# Substitutions in a minibinder against a Bacillus DUF2283 protein

The target was a DUF2283 domain-containing protein from Bacillus.

Target sequence: MKRKITYDQTIDIGYIYITPSTENVSIKETIELDVNECINVDIDQENRVAGLELFAEEAEVLRHTPVYEDEYSLRLTDQDVLSTYHLSGVEFHFSKPDHQGLIGFKLVDPLK

Starting binder sequence: QSAEELAREVLRNGPTPRAVRAIGREFLRLGAEYPEVLAAQGYTIEEGFAMYKRARGDPAAGLEWAEIYLKFKAAVDEYRRRHQ

Folding the sequences together gives this model.
């Protein structure tokens, strides 16, 4: 299973759809991550994360093919995870302790 | 559907997050390519990014953004005609 990932190097903006099915969902709102102003999160009508918009240096990782992905996770680089942040069932993984340098995520099922 | 068509639709029917994103990204692309036209409209590229982020979070800002885009696009089109 592969999700859609886009990157526009002209403006240094990239986008990650959380799963292939989120390409077609209706977006209720867009919010900026509290911990990282270069990451916007699109929230669907059911209050789930549908997609991530990455800006500036955070977007640069999207120039390359992900190292690994499956139905529940994405790994963009081989770097160690030094910090995490959780929002709406998504655990974000960063290469720096201050929630900078997004390197992947996991989908967390709060009902399990 | 072009960003110009989406902007007119926003003015008729209201903004949606996807329309605002498409309009905003095209604004930023044109602004990067025609910085002198962007400056003539009163914006830096940095201000363009700030406005785009605001427009994604606020419907009223999204309406304003559609008007700003159409004015900027018209200026870019005129610039292209003069430099063809």
């Amino acid at each position: 299973m592969k999700r859609k990932i886009t990157y526009d190097q002209t403006i240094d903006i990239g986008y990650i759809y959380i799963t292939p099915s989120t390409e077609n969902v209706s977006i209720k709102e867009t919010i900026e991550l509290d911990v990282n102003e270069c990451i916007n999160v699109d929230i669907d009508q059911e209050n789930r994360v549908a997609g991530l918009e990455l800006f500036a240096e955070e977007a640069e990782v999207l120039r390359h093919t992900p190292v690994y992905e499956d139905e529940y996770s994405l790994r963009l680089t081989d770097q160690d995870v030094l910090s995490t942040y959780h929002l709406s069932g998504v655990e974000f993984h960063f290469s720096k302790p201050d929630h900078q340098g997004l390197i992947g995520f996991k989908l967390v099922d709060p009902l399990k | 559907q072009s960003a110009e068509e989406l902007a007119r639709e926003v003015l008729r029917n209201g903004p949606t997050p996807r329309a605002v994103r498409a309009i905003g990204r095209e604004f930023l692309r044109l602004g990067a390519e025609y910085p002198e036209v962007l400056a003539a409209q009163g914006y830096t590229i940095e201000e363009g990014f700030a406005m785009y982020k605001r427009a994604r979070g606020d419907p009223a800002a999204g309406l304003e953004w559609a008007e700003i885009y159409l004015k900027f696009k018209a200026a870019v089109d005129e610039y292209r005609r003069r430099h063809q």

Every structure here, like every gain, loss or tie in binding, was computed rather than measured.

## Helix 2 and its neighbours at the interface

Against the starting design, L28Y/R29L likely lost on binding by a wide margin. Both original residues, on binder helix 2, had rested against target I11, and R29 had also formed a salt bridge with target D8. The mutant could not be placed reliably on the target. Crowding by tyrosine or loss of the charge pair could have contributed, but the two were not separated.

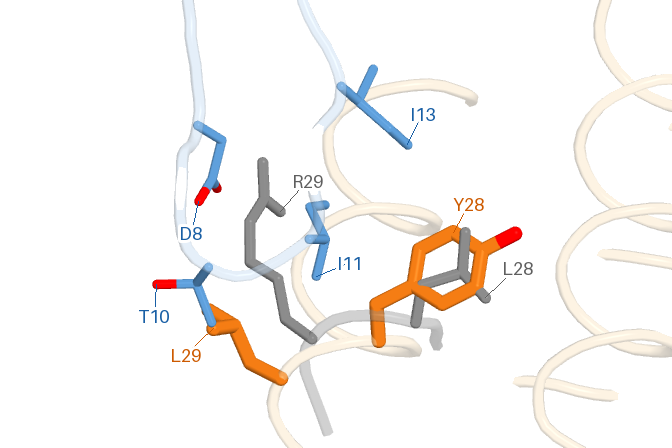
Binder L28Y/R29L near target D8, T10, I11 and I13, with old side chains gray, new ones orange and target residues blue. Here and below, any dashes link polar atoms that lie close in one sampled model; only those that persist from model to model count as bonds in the text.

The next mutant carried R21F/F49W, and the predicted outcome was a steep decline in binding. Binder R21, on helix 2, had lain against target Y15, while F49, on helix 4, had covered target I11, I13 and F55. No dependable complex emerged. Both substitutions brought in rigid bulk that may have fitted poorly, though neither could be blamed alone.

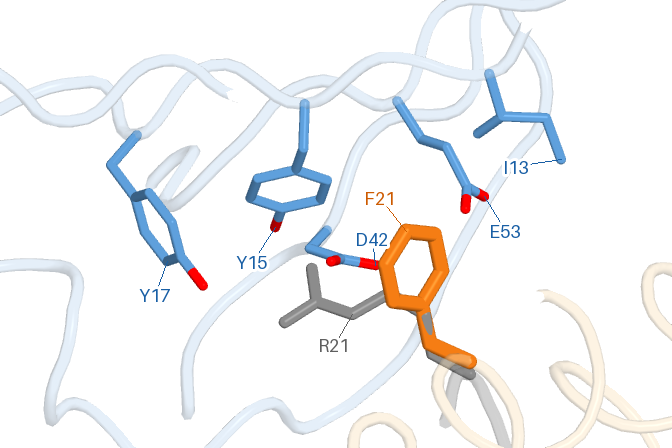
Binder R21F, overlaid on the earlier design's pose, near target Y15, Y17, D42 and E53.

Applied to the starting design, P17L/F49E disfavored predicted binding. Binder P17, on helix 2, had touched target I27, and F49 had sat on the hydrophobic patch of target I11, I13 and F55. The mutant's position on the target was uncertain. Putting a carboxylate against that patch may have been costly, but the exchange of proline for leucine could also have mattered.

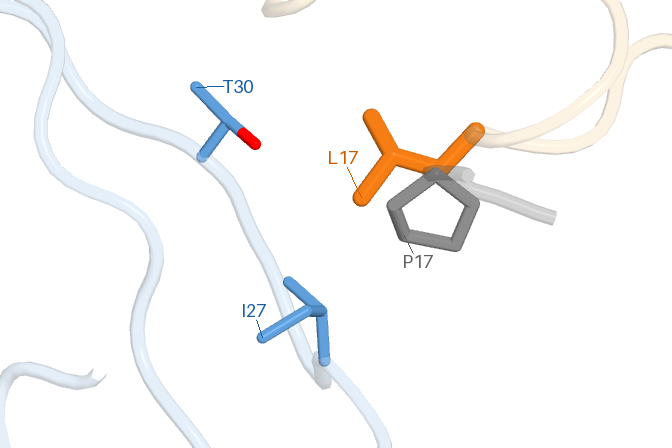
Binder P17L beside target I27 and T30.

With the starting design still the baseline, R25G/R29V lowered predicted affinity. Binder R25 had reached across target I11 and I13 and paired with target E53, while R29 had paired with target D8. Neither replacement could form a salt bridge, and both favor a helix less than arginine does. Without a trustworthy model of the complex, the cause remained open.

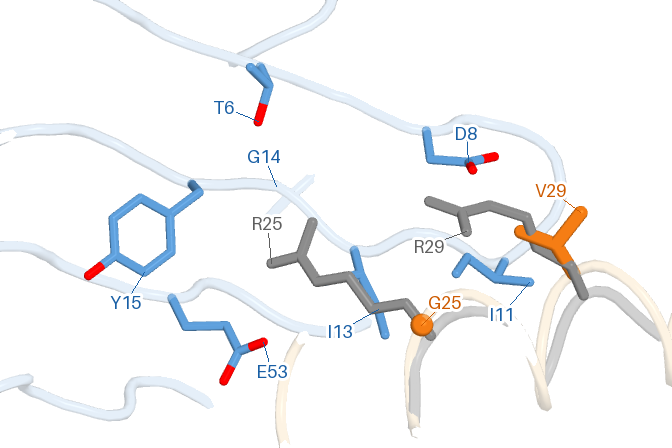
Binder R25G/R29V among target D8, I11, I13, Y15 and E53.

The R25P mutant's predicted grip on the target was tighter than before. Proline only grazed target I11, giving up arginine's contact with target I13 and its salt bridge to target E53, and binder F49 lost touch with target F55. These contacts did not explain the gain, especially as proline usually strains a helix. R25P was carried forward in the best design so far.

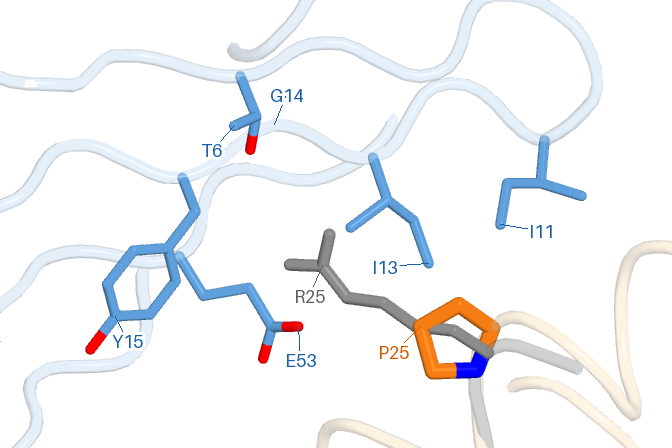
Binder R25P with target I11, I13, Y15 and E53.

## Helix 4 and the target strands

Binding was modelled for Y52L, which hurt it badly. Binder Y52, on helix 4, had nestled against target strand residues I13, E53 and F55 and hydrogen-bonded to that glutamate. With leucine, no convincing bound arrangement was found. Since this was a lone substitution, the loss belonged to position 52, probably because leucine offered neither the broad ring nor the hydroxyl suited to this partly greasy, partly charged surface.

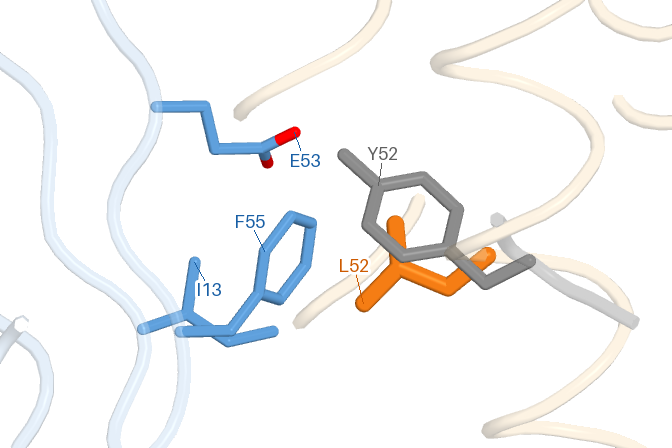
Binder Y52L facing target I13, E53 and F55.

Against the best design so far, K53E/R56P likely lost heavily on binding. Binder K53 had hydrogen-bonded to the backbone of target E37 and leaned on target F55. Binder R56 had touched target T30 and formed salt bridges with target D42 and E53. The mutant had no reliable placement. Plausibly, the acidic surface repelled the new glutamate, while proline removed the salt bridges and distorted helix 4.

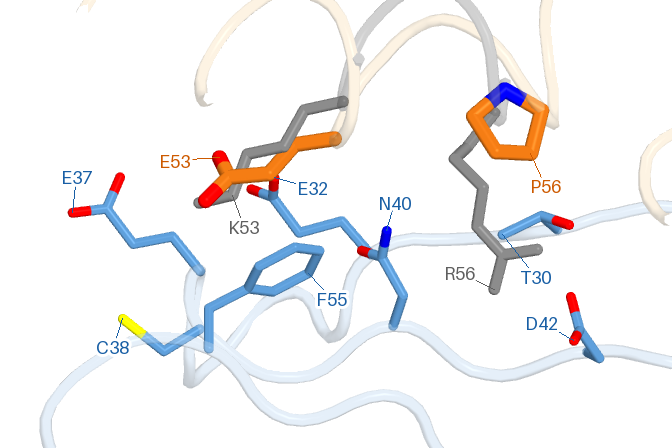
Binder K53E/R56P, overlaid on the earlier design's pose, near target T30, E37, D42 and F55.

A single substitution, F49W, came next, and predicted binding declined. In the best design so far, binder F49 contacted target I11 and I13. Tryptophan kept both and reached target F55 as well, so the contacts did not account for the loss. The larger ring may have fitted awkwardly: touching more of the target did not make a better design.

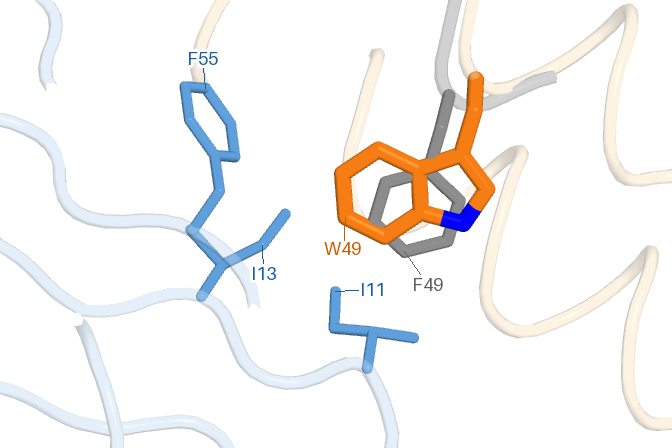
Binder F49W beside target I11, I13 and F55.

Introduced into the best design so far, L28Y/K53Y strongly disfavored computed binding. The substitutions replaced the leucine that met target I11 and the lysine that met target F55 and the backbone of target E37. New contacts could not be assigned with confidence. Both mutants containing L28Y had now fared very poorly, suggesting limited room at binder position 28, although each had carried another substitution.

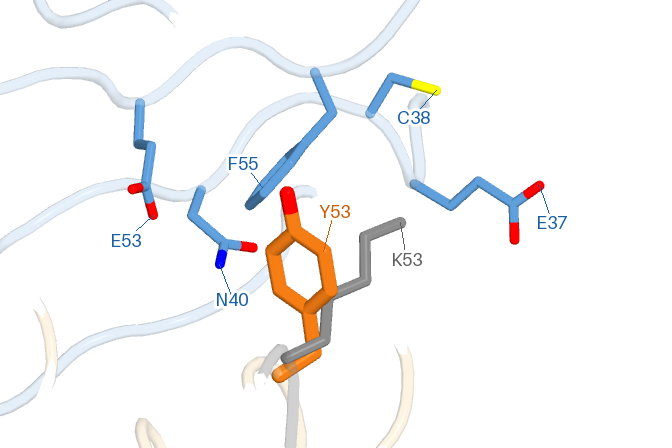
Binder K53Y, overlaid on the earlier design's pose, near target E37, N40 and F55.

## Polar contacts on helices 2 and 4

Relative to the best design so far, R18K/Y52R sharply lowered predicted affinity. Binder R18, on helix 2, had hydrogen-bonded to the backbone of target E23, and Y52 had spanned target I13, E53 and F55. An arginine at 52 could in principle have paired with target E53, but no credible complex resulted. As with Y52L, losing the aromatic ring was a reasonable explanation, though R18K may have contributed.

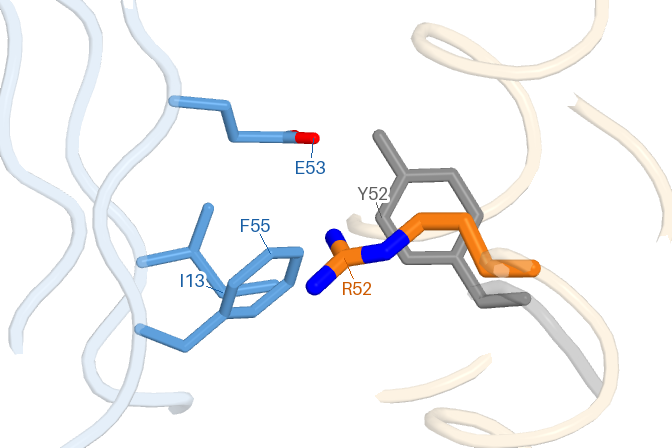
Binder Y52R, overlaid on the earlier design's pose, with target I13, E53 and F55.

The Y52R/R56S mutant's modelled hold on the target was far looser than before. In effect, it moved an arginine one turn along binder helix 4, sacrificing both the tyrosine and the salt bridges from position 56 to target D42 and E53. Its binding geometry was unresolved. Net charge was unchanged, which suggested that the shape and placement of these side chains mattered beyond simple attraction to an acidic surface.

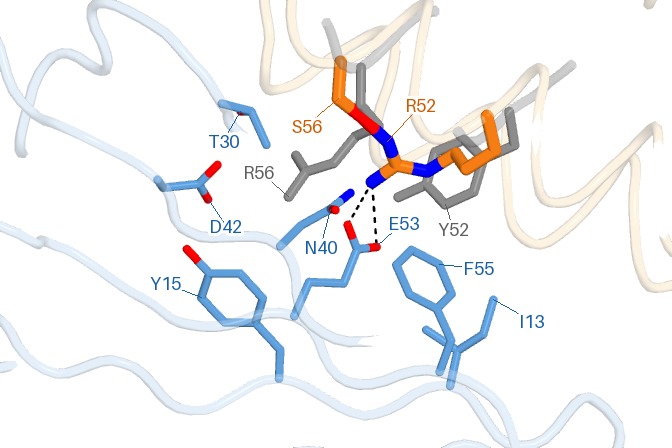
Binder Y52R/R56S among target I13, T30, D42, E53 and F55.

Binding was computed for R21W/R56Q, and it suffered greatly. In the best design so far, binder R21 lay on target Y15 and hydrogen-bonded to target Y17, while R56 paired with target D42 and E53. The mutant found no well-defined position. Tryptophan lacks arginine's flexible reach and glutamine lacks its charge, so either substitution could have been responsible.

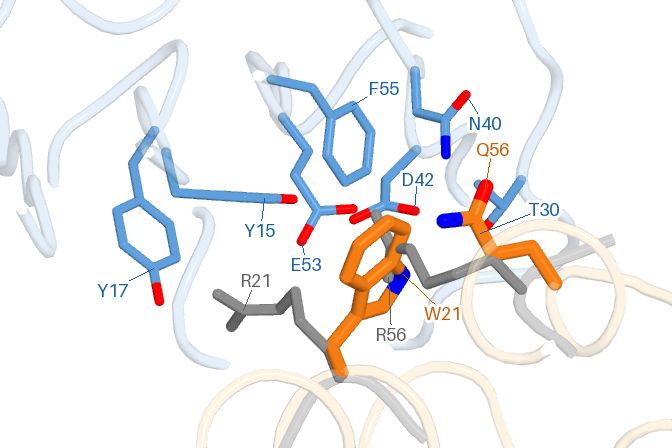
Binder R21W/R56Q, overlaid on the earlier design's pose, near target Y15, Y17, T30, D42 and E53.

Compared with the best design so far, R29F likely lost a great deal of binding. Binder R29 had paired with target D8 and rested on target I11, whereas the phenylalanine mutant could not be positioned with any certainty. The damage traced to this one site, but the result did not distinguish a missing salt bridge from a rigid ring that fitted badly beside the target loop.

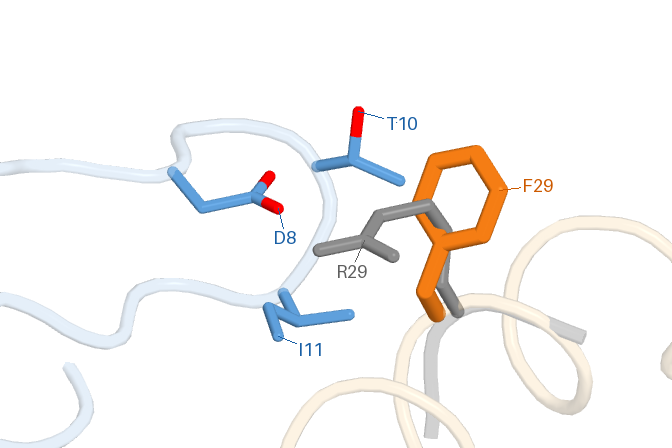
Binder R29F next to target D8, T10 and I11.

## Around the target's I11 loop and T30 strand

The binder then received P25I/G57L, and the predicted outcome was a large improvement. Where proline had only brushed target I11, binder I25 settled against target I11 and I13. On helix 4, G57 had scarcely reached target T30, but L57 lay along target T30, I31 and E32. Binder R18 also gained contact with target I27, and R56 a hydrogen bond to target T30. Both substitutions added hydrophobic surface and replaced residues poorly suited to helices, so either or both may have helped. The pair was carried forward.

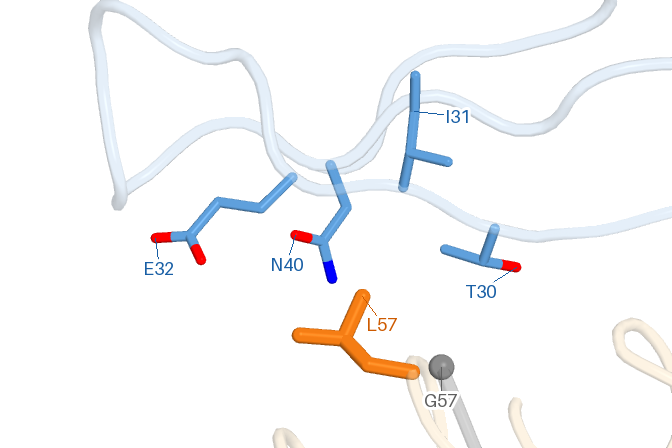
Binder G57L alongside target T30, I31, E32 and N40.

Applied to this new best design so far, E5A/F49Q disfavored predicted binding. Binder position 5, on helix 1, had no lasting target contact in either form. F49 had covered target I11 and I13, while glutamine merely skimmed I11. Binder R21 also traded its hydrogen bond to target Y17 for a salt bridge with target E53. Reduced hydrophobic contact may have mattered in this background, but an effect of E5A could not be excluded.

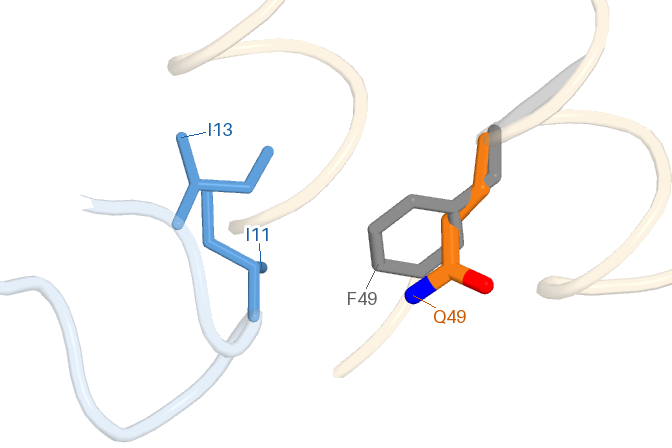
Binder F49Q near target I11 and I13.

With the best design so far as the baseline, I45R/W65F raised predicted affinity. Binder I45, on helix 4, had made no persistent contact, and arginine only just reached target T10. Position 65, on binder helix 5, had no consistent target contact before or after. Meanwhile, binder F49 exchanged target I11 for target F55. The contacts offered no clear explanation, although a small adjustment in the binder's own packing was possible. Both substitutions were kept.

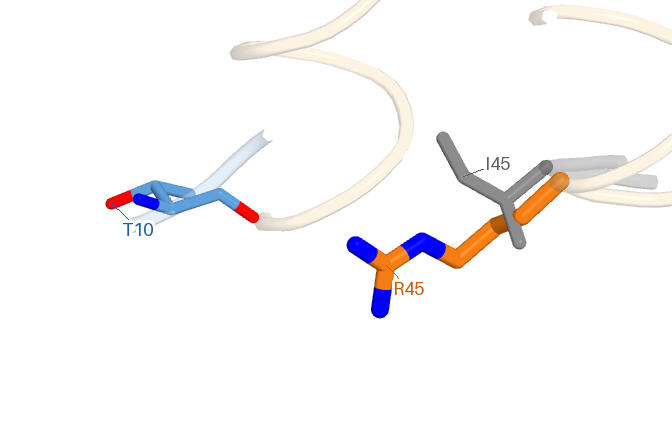
Binder I45R near target T10.

## Binder position 49 and the flanks of helix 2

The R18Q/F49D mutant's predicted grip was about as tight as before. Binder R18 had hydrogen-bonded to the backbone of target E23 and V25 and touched target N24, whereas glutamine rested on target I27. Aspartate at 49 gave up phenylalanine's contacts with target I13 and F55. Unless the substitutions offset each other, neither original side chain was essential in this background. The pair was not adopted.

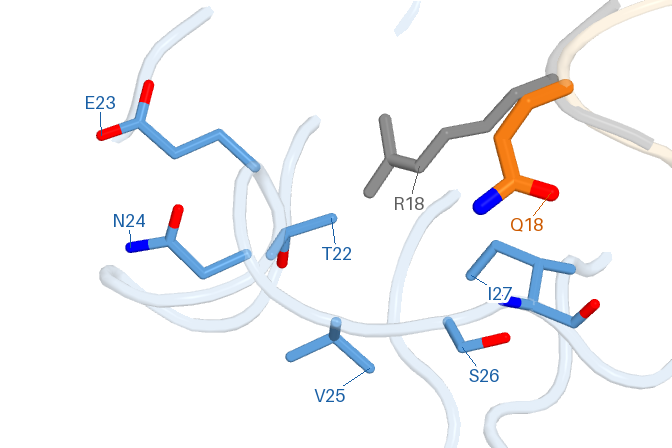
Binder R18Q beside target E23, N24, V25 and I27.

Binding was estimated for F49L, which neither helped nor hurt appreciably. Leucine kept the contact with target F55 but no longer reached target I13. The rest of the interface apparently held well enough without an aromatic ring at binder position 49. The best design so far stayed as it was.

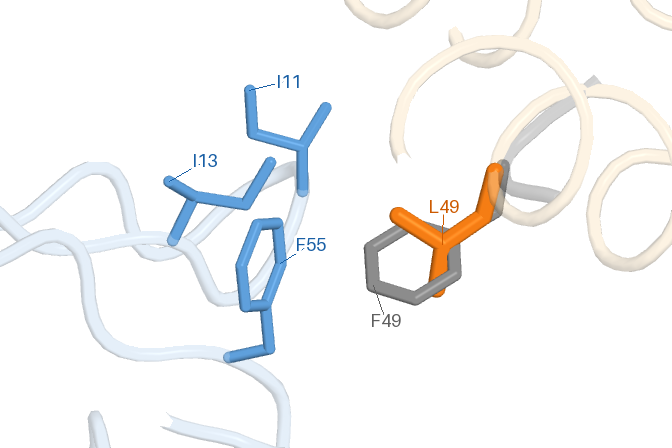
Binder F49L with target I11, I13 and F55.

Against the best design so far, R29L/F49G likely tied on binding. Binder L29 still leaned on target I11 but could not pair with target D8, and G49 made no sustained contact in place of those with target I13 and F55. The salt bridge therefore seemed dispensable here. The earlier loss with R29F may have reflected ring shape, or a background less able to absorb the change. Neither substitution was retained.

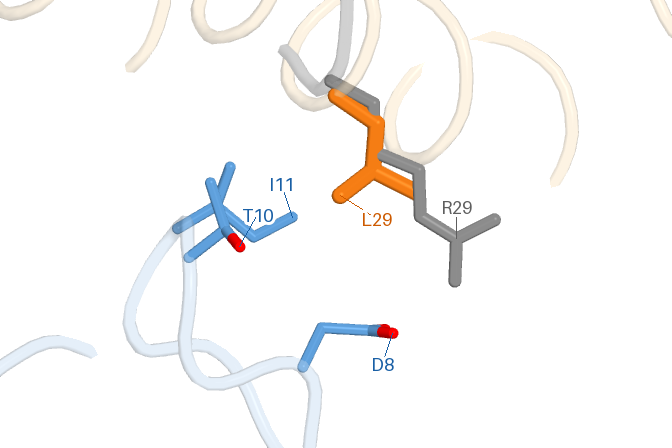
Binder R29L near target D8, T10 and I11.

## The whole interface

The best design overall carried R25I/I45R/G57L/W65F and was predicted to bind far better than the starting design.

Final binder sequence: QSAEELAREVLRNGPTPRAVRAIGIEFLRLGAEYPEVLAAQGYTREEGFAMYKRARLDPAAGLEFAEIYLKFKAAVDEYRRRHQ

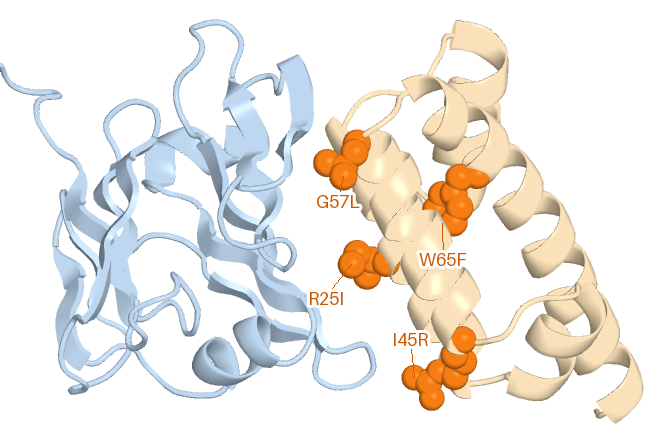
The whole final complex, with the target pale blue, the binder pale orange and the side chains that differ from the start as orange spheres.

The predictions favored a binder that laid helices 2 and 4 across the target's strands and adjoining loops. The clearest single requirement was binder Y52, with its ring against target I13 and F55 and a hydrogen bond to target E53. Binder K53 and R56 suited the acidic surface nearby, while P17, R21 and L28 met target I27, Y15 and I11, respectively. Replacing any of these five went with predicted losses, though always in double mutants.

The models also favored aliphatic side chains at binder positions 25 and 57, with isoleucine on target I11 and I13 and leucine along target T30 to E32. That gain belonged to the pair, as did the less easily explained gain from I45R/W65F. In the final background, binder position 18 tolerated glutamine, 29 tolerated leucine, and 49 accepted leucine, aspartate or glycine, although earlier mutants at 29 and 49 had lost ground.

On these predictions, the substitutions to avoid were those that removed binder Y52, stripped the positive charges from 53 and 56, or introduced phenylalanine at 29 or tryptophan at 49. New aromatic rings at binder positions 21, 28 and 53 also looked unfavorable, on the weaker evidence of paired substitutions.